Editing a nanobody against a DUF1499 protein

The surface in question is an alanine-rich helix and the strand beside it, on a DUF1499 domain-containing protein from Chloroflexales. All structures and outcomes here are computed, and none has been measured.

Target sequence: MVGAPEGLGVRDGHLAPCPASPNCVSTQADQADREHAMTPIAYGGPAASAIASIAELVAAEPRTEIVTAEGPYLHAVFRSPTMGYPDDVEFYVDEAAGLIHFRSASRLGESDLGVNRRRMQGLIAALEAVLK

Starting nanobody: QVQLVETGGGLVQAGGSLRLSCVASGGSFSIRLMGWFRQAPGKERDFVAGIRWSGGSTYYQDSVKGRFTISRDNAKNTVYLQMNSLKPEDTAVYYCKALVELDGPVFREILVWGRGTLVTVSS

In silico complex, binder last:
């Protein structure tokens, strides 16, 4: 299918910016950019513990893959149930700031009908239930 | 490299039973989770059952609760799926999946899939 876009990962504490299209959400987008912005998760613990918890939640989902889970960073692919369209979901734990950042973006199309935002809202709820 | 190998698939009459096994091997690793997914012809791959390696907590898709049982043997790095009261709609390729932590100086986890084993349930 469609391969991962270039530029994913963490550079100088930042995940990739969202493109202009509305099928991306990011905790590092300008908070006035209501189309793309989401609130980062408060977290004061070790990055490895957070990444391990995230990996467990991702692994429990039926249509996911983990591309990378190393250090403070995780990259997973989520696929839509009908057409299998790939979304890249990334997490970065900034221990110094006490925050978990994330980005969720579709590889294809322009509109995602809110799928990326709804996914992250669900993952945030599950993570807050298990993180200390 | 870590690999998963499933065994135990085959042809069975409706109402019958099969036991699938999946062994994780290759390299140095610790299992975090193992589980089973299945893919019927023309369908998407679906979750069946999972087990956390620490503590042994189990999870099941509603359609298999009461009929399928997941279990593990920690010493053998093996997960099992006991499938009872099989129905034609259980026909699928069954895939083993594992979340493993690789031994090393940097924290690293990977998600590994097996190659699958075919289960056919005839009426």
């Amino acid at each position: 299918m469609v391969g991962a876009p270039e530029g994913l990962g963490v550079r100088d504490g930042h995940l990739a910016p969202c493109p202009a299209s509305p099928n991306c959400v990011s905790t590092q987008a300008d908070q006035a950019d209501r189309e793309h912005a989401m609130t980062p998760i408060a977290y004061g613990g070790p990055a490895a513990s957070a990444i391990a918890s995230i990996a467990e939640l991702v692994a429990a989902e039926p249509r996911t893959e983990i591309v990378t889970a190393e250090g403070p960073y995780l990259h997973a692919v989520f696929r839509s149930p009908t057409m299998g369209y790939p979304d890249d979901v990334e997490f970065y734990v900034d221990e110094a700031a006490g925050l978990i950042h994330f980005r969720s973006a579709s590889r294809l199309g322009e509109s995602d009908l809110g799928v990326n935002r709804r996914r992250m809202q669900g993952l945030i709820a599950a993570l807050e239930a298990v993180l200390k | 490299q870590v690999q998963l190998v499933e065994t135990g698939g085959g042809l069975v009459q409706a109402g019958g039973s099969l036991r699938l096994s999946c062994v994780a091997s290759g390299g140095s690793f610790s299992i975090r989770l193992m589980g089973w997914f299945r893919q019927a012809p023309g369908k998407e791959r679906d979750f069946v059952a999972g087990i956390r390696w620490s503590g042994g907590s189990t999870y099941y898709q509603d359609s298999v609760k009461g009929r399928f049982t997941i279990s593990r043997d920690n010493a053998k790095n093996t997960v099992y799926l006991q499938m009872n009261s099989l129905k034609p709609e259980d026909t699928a390729v069954y895939y083993c999946k594992a979340l493993v932590e690789l031994d090393g100086p940097v924290f690293r986890e990977i998600l590994v899939w097996g190659r699958g084993t075919l289960v056919t349930v005839s009426s």

Numbering runs sequentially along each chain, with no antibody scheme. Each mutant is compared with the template, meaning the best design so far.

The first mutant is L99F/V106N, in the nanobody's CDR3 loop. The starting design has no reliable docking position, so neither old residue has assignable contacts. In the model, the pair appears to impair binding. The mutant is just as unsettled, leaving no contacts to explain the drop.

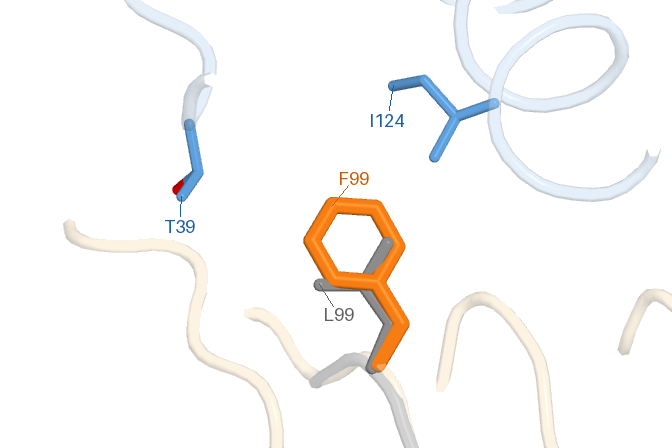
L99F near target Thr39 and Ile124, with the old binder overlaid on the new pose; close-ups show old side chains gray, new ones orange and target residues blue. Only one of the repeated predictions is pictured each time, with dashes for its possible hydrogen bonds; the description keeps to bonds found in a majority of the models.

Next is F107W/E109Q, again at CDR3 positions without defined partners. Should these edits be made, recognition is predicted to deteriorate. A larger ring and a neutral amide yield no dependable pose, so the cause is unclear.

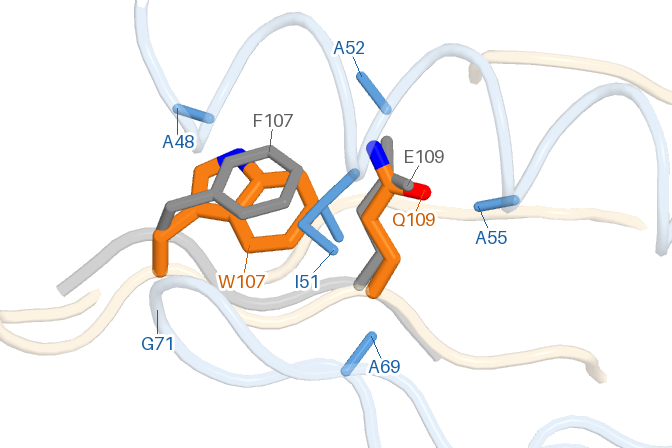
F107W/E109Q with target Ile51, Ala52, Ala69 and Gly71.

F107W/E109R changes the same two residues, this time reversing the charge at 109. The computed takeaway: binding deteriorates. Once more, there is no trustworthy interface to interpret.

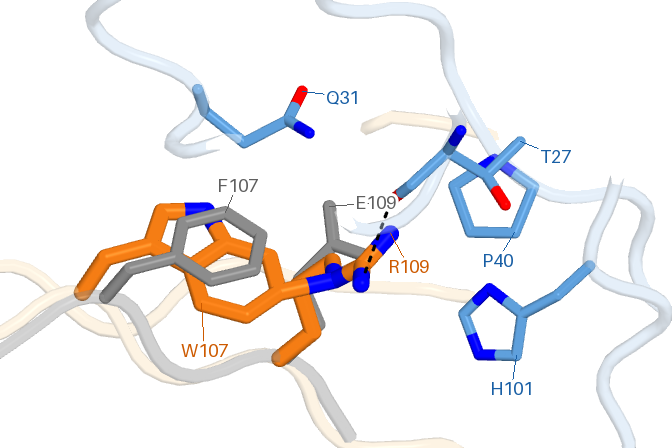
F107W/E109R near target Thr27, Gln31, Pro40 and His101, with the old binder overlaid on the new pose.

E109L replaces that same unplaced glutamate on its own. The modeled edit appears to enhance binding greatly, and this becomes the template. A defined pose emerges, with Leu109 against target Ile51, Ala52 and Ala69 and its backbone hydrogen-bonded to that of Ala69. This nonpolar patch between helix and strand probably welcomes leucine, whereas glutamate would shed water without finding a partner for its charge.

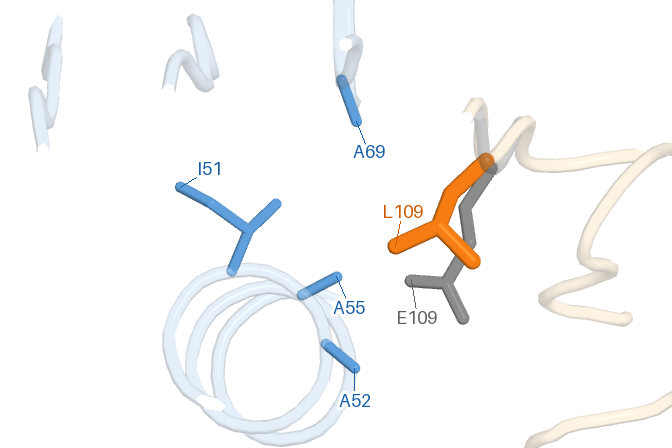
E109L with target Ile51, Ala52, Ala55 and Ala69.

E101Q/L111E makes two more CDR3 edits. Glu101 has no persistent contact, while Leu111 rests on target Ala59, Glu65 and Ile66. With both made, predicted recognition improves greatly, and the template now carries E101Q/E109L/L111E. Gln101 still has no regular partner, but Glu111 lies against Ile66 and hydrogen-bonds to its backbone. Nanobody Leu99 also reaches target Ala59, while nanobody Phe37 leaves target Glu61 and Pro62. The new bond plausibly anchors the loop, though this pair alone cannot apportion the credit.

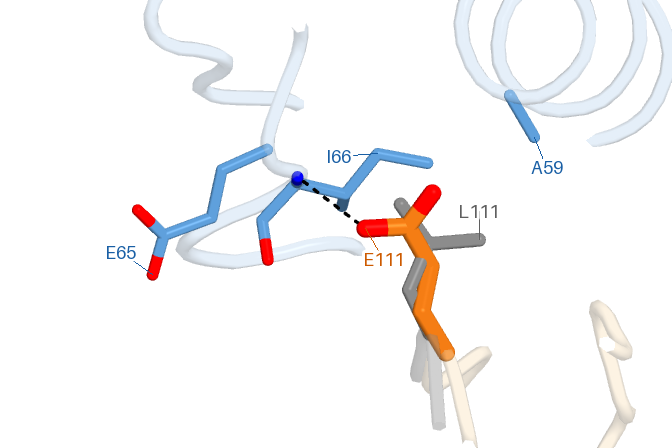
L111E with target Ala59, Glu65 and Ile66.

Y59V changes a CDR2 tyrosine that makes no lasting contact with the target. The takeaway here is that predicted binding holds about steady, and the template is kept. Val59 makes no lasting contact either. Elsewhere, nanobody Phe47 and Lys97 pick up target Ala60 and Ala59, and nanobody Arg108 forms a salt bridge with target Glu70, while nanobody Arg32 loses its bridge to target Glu56. These shifts may roughly cancel.

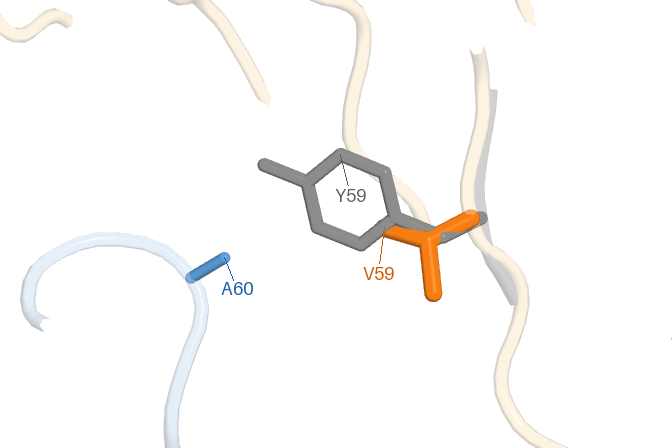
Y59V with target Ala60.

F107Y/R108Y comes next. Phe107 nestles among target Ala48, Ile51, Ala52 and Gly71, with a backbone-to-backbone hydrogen bond to Gly71, and Arg108 leans on target Glu70. As modeled, the pair appears to impair binding severely. Tyr108 still touches Glu70, but Tyr107 keeps only Ala48, hydrogen-bonding to its backbone. The added hydroxyl may pull the ring out of its seat, although losing a positive charge beside Glu70 could also matter.

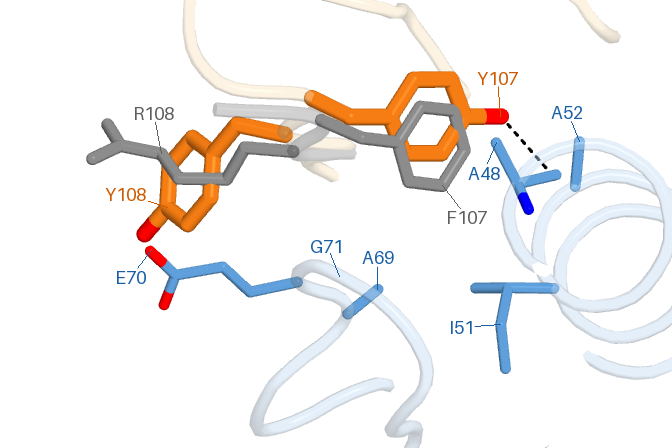
F107Y/R108Y with target Ala48, Ile51, Ala52, Glu70 and Gly71.

E111A trims the glutamate that touches target Ile66 and bonds to its backbone. Should it be made, recognition is expected to deteriorate sharply. Ala111 holds no steady contact, presumably because a methyl group is too short to pack there and cannot accept a hydrogen bond.

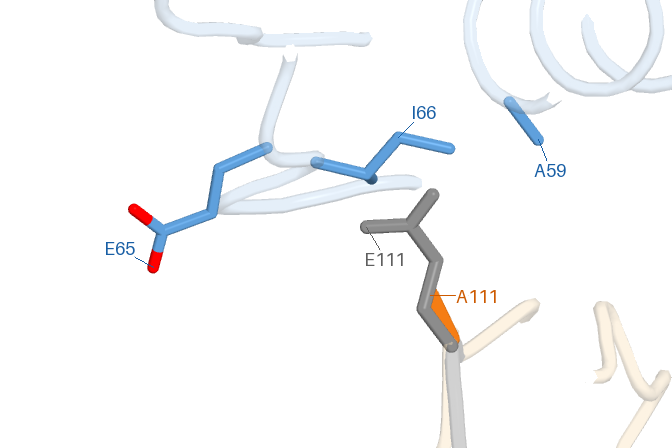
E111A with target Ala59, Glu65 and Ile66.

L109I/E111A combines that trim with a change to Leu109, which in this template touches target Ala52 and Ala69. The computed result: binding deteriorates badly. Ile109 keeps the backbone bond to Ala69 but packs against Ala52 and Ala55, and Ala111 is again out of contact. Since E111A alone causes a large drop, this says little about isoleucine.

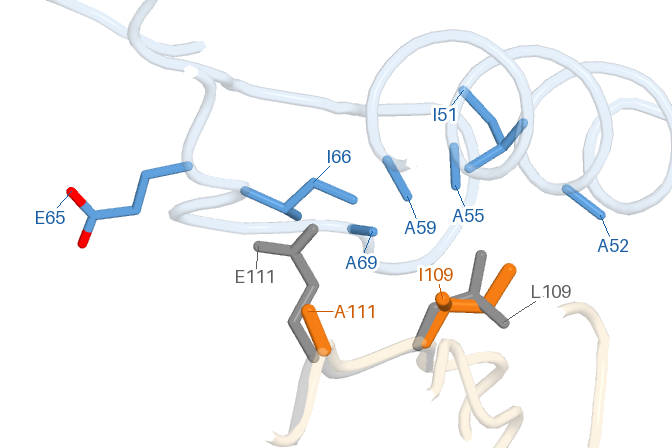
L109I/E111A with target Ala52, Ala55, Ile66 and Ala69.

L99M alters the leucine lying across target Ala55, Glu56 and Ala59 on the helix. In the model it appears to impair binding greatly. Met99 keeps Ala55 and Glu56 but misses Ala59, and nanobody Arg32 stops packing against Glu56. Both side chains are hydrophobic, so shape is the likely issue, with branched leucine covering this shallow surface better than slender, flexible methionine.

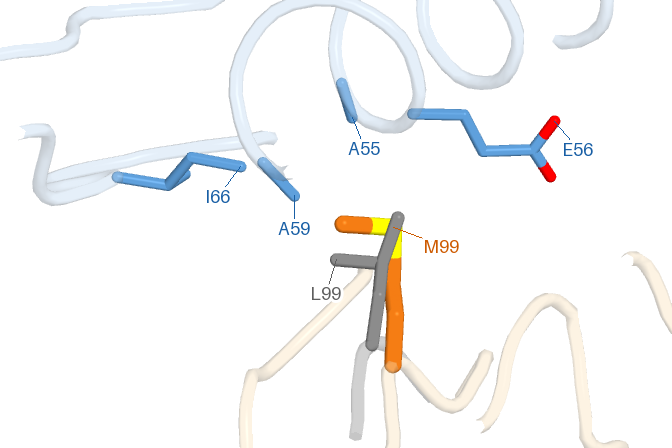
L99M with target Ala55, Glu56 and Ala59.

R52M/E111V changes CDR2's Arg52, which forms a salt bridge with target Glu56, along with Glu111, the partner of target Ile66. With these edits, modeled recognition falls steeply. Met52 and Val111 still touch those respective residues, but neither side chain can make the original polar interaction. Both losses may contribute, and their shares cannot be separated.

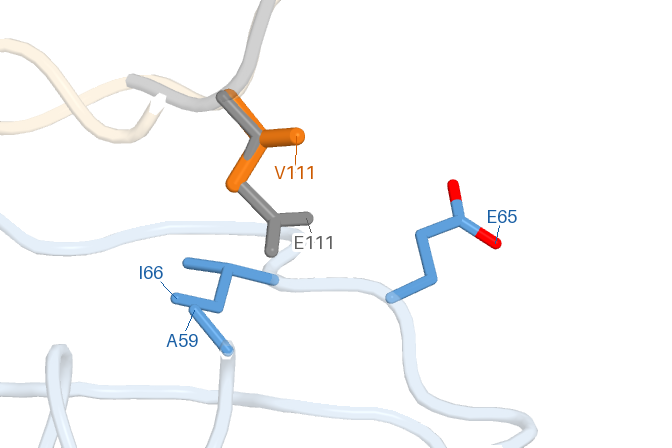
E111V with target Ala59, Glu65 and Ile66.

E111L swaps the glutamate bonded to target Ile66 back to leucine, leaving Gln101 in place. The predicted takeaway: binding deteriorates, though not drastically. Leu111 again covers target Ala59, Glu65 and Ile66, without the hydrogen bond. Nanobody Phe37 returns to target Glu61 and Pro62, and nanobody Lys97 meets target Ala59, while the packing of Leu99 on Ala59 and Arg32 on Glu56 disappears. This isolates a benefit from Glu111. Leucine's bulk probably compensates in part, which would explain why it fares better than alanine.

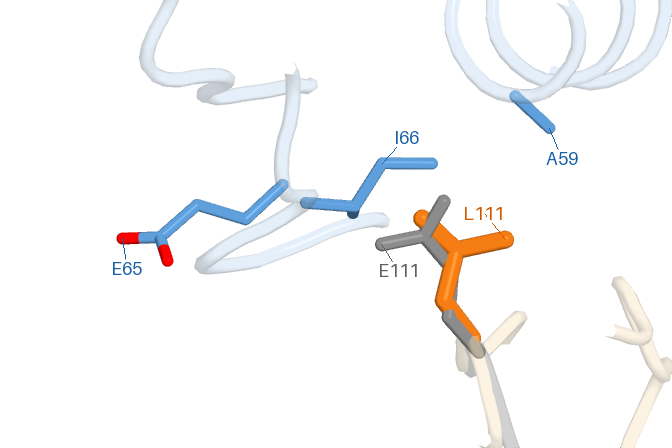
E111L with target Ala59, Glu65 and Ile66.

L99E puts an acid where leucine meets target Ala55, Glu56 and Ala59. The modeled edit appears to impair binding severely, and the nanobody no longer docks reliably. A carboxylate here would probably be partly buried against alanines and repelled by Glu56.

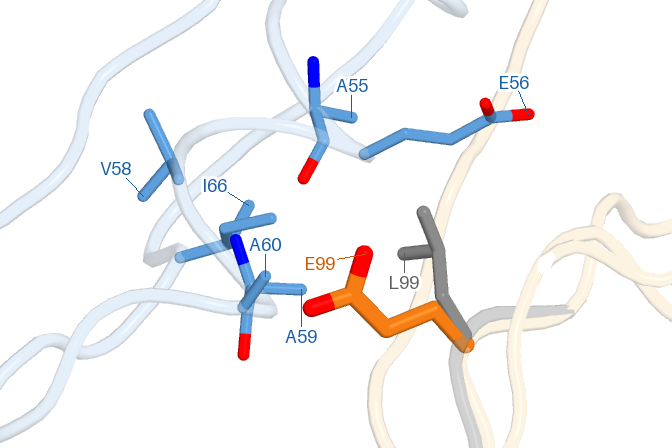
L99E overlaid on the template's pose, with target Ala55, Glu56 and Ala59.

L109R/E111L replaces the residues that hold target Ala52 and Ala69, and Ile66, respectively. Should both be made, recognition is predicted to deteriorate greatly. No convincing pose remains. E111L alone is milder and still docks, which points to arginine's charge being a poor match for the nonpolar patch.

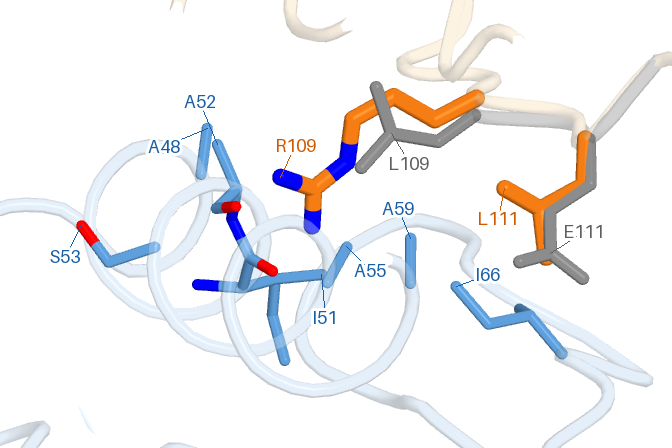
L109R/E111L overlaid on the template's pose, with target Ile51, Ala52, Ala59 and Ile66.

F107E/L109P changes the two hydrophobic residues whose backbones bond to target Gly71 and Ala69. The computed takeaway is a steep decline in binding, with no settled pose. Glutamate would bring charge into the ring's nonpolar seat, and proline lacks the backbone NH that strand pairing can require. Either could be responsible.

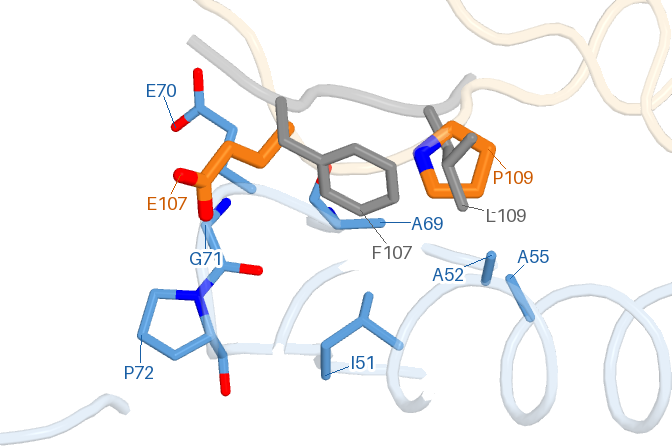
F107E/L109P overlaid on the template's pose, with target Ile51, Ala52, Ala69 and Gly71.

L99T/R108K changes the leucine on target Ala55, Glu56 and Ala59 and the arginine beside target Glu70. In the model, the pair appears to impair binding greatly, and the pose becomes uncertain. Lysine preserves the charge, so the smaller, more polar threonine is the likelier cause, though neither edit is tested alone.

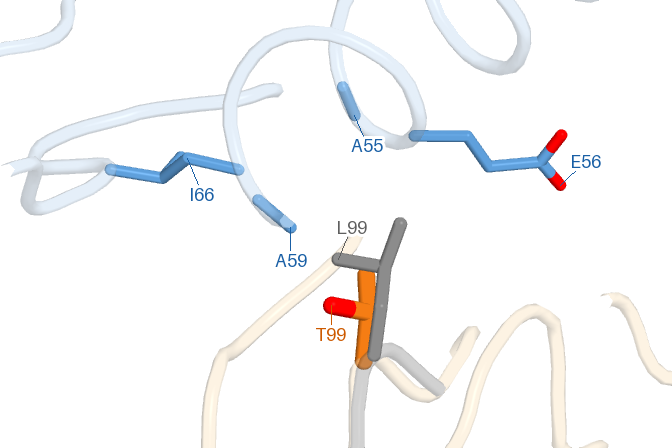
L99T with target Ala55, Glu56, Ala59 and Ile66.

The best design overall is E101Q/E109L/L111E, which has a confidently modeled interface and is predicted to bind far better than the start.

Final nanobody: QVQLVETGGGLVQAGGSLRLSCVASGGSFSIRLMGWFRQAPGKERDFVAGIRWSGGSTYYQDSVKGRFTISRDNAKNTVYLQMNSLKPEDTAVYYCKALVQLDGPVFRLIEVWGRGTLVTVSS

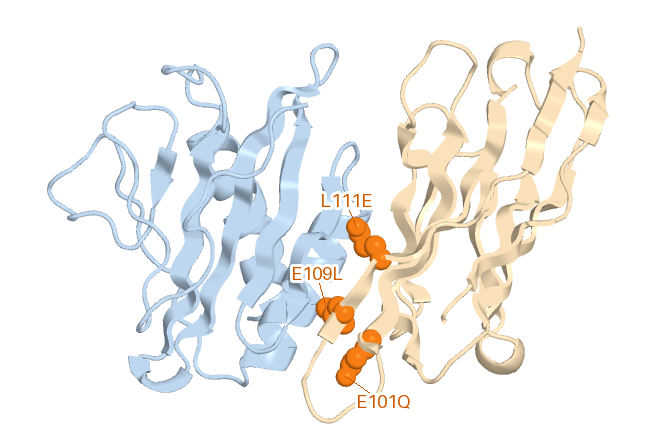
The final complex, with target pale blue, nanobody pale orange and side chains that differ from the start as orange spheres.

For this target, the predictions favor a CDR3 that runs along the strand and lays hydrophobic side chains on the helix. That means leucine at nanobody position 109 against target Ala52 and Ala69, phenylalanine at 107 against Ala48, Ile51 and Ala52, and leucine at 99 across Ala55, Glu56 and Ala59. The backbones of 107 and 109 pair with target Gly71 and Ala69, while 111 does best with glutamate bonding to the backbone of target Ile66. Nanobody Arg32 and Arg52 form salt bridges with target Glu56, and Arg108 sits by target Glu70, though no arginine's value is tested alone.

The predictions argue against charge at 99 or 109, even the mild swap to methionine at 99, and trading the hydrogen bond at 111 for a nonpolar side chain. Polar residues at 107 and proline at 109 also look risky, on evidence from paired edits only.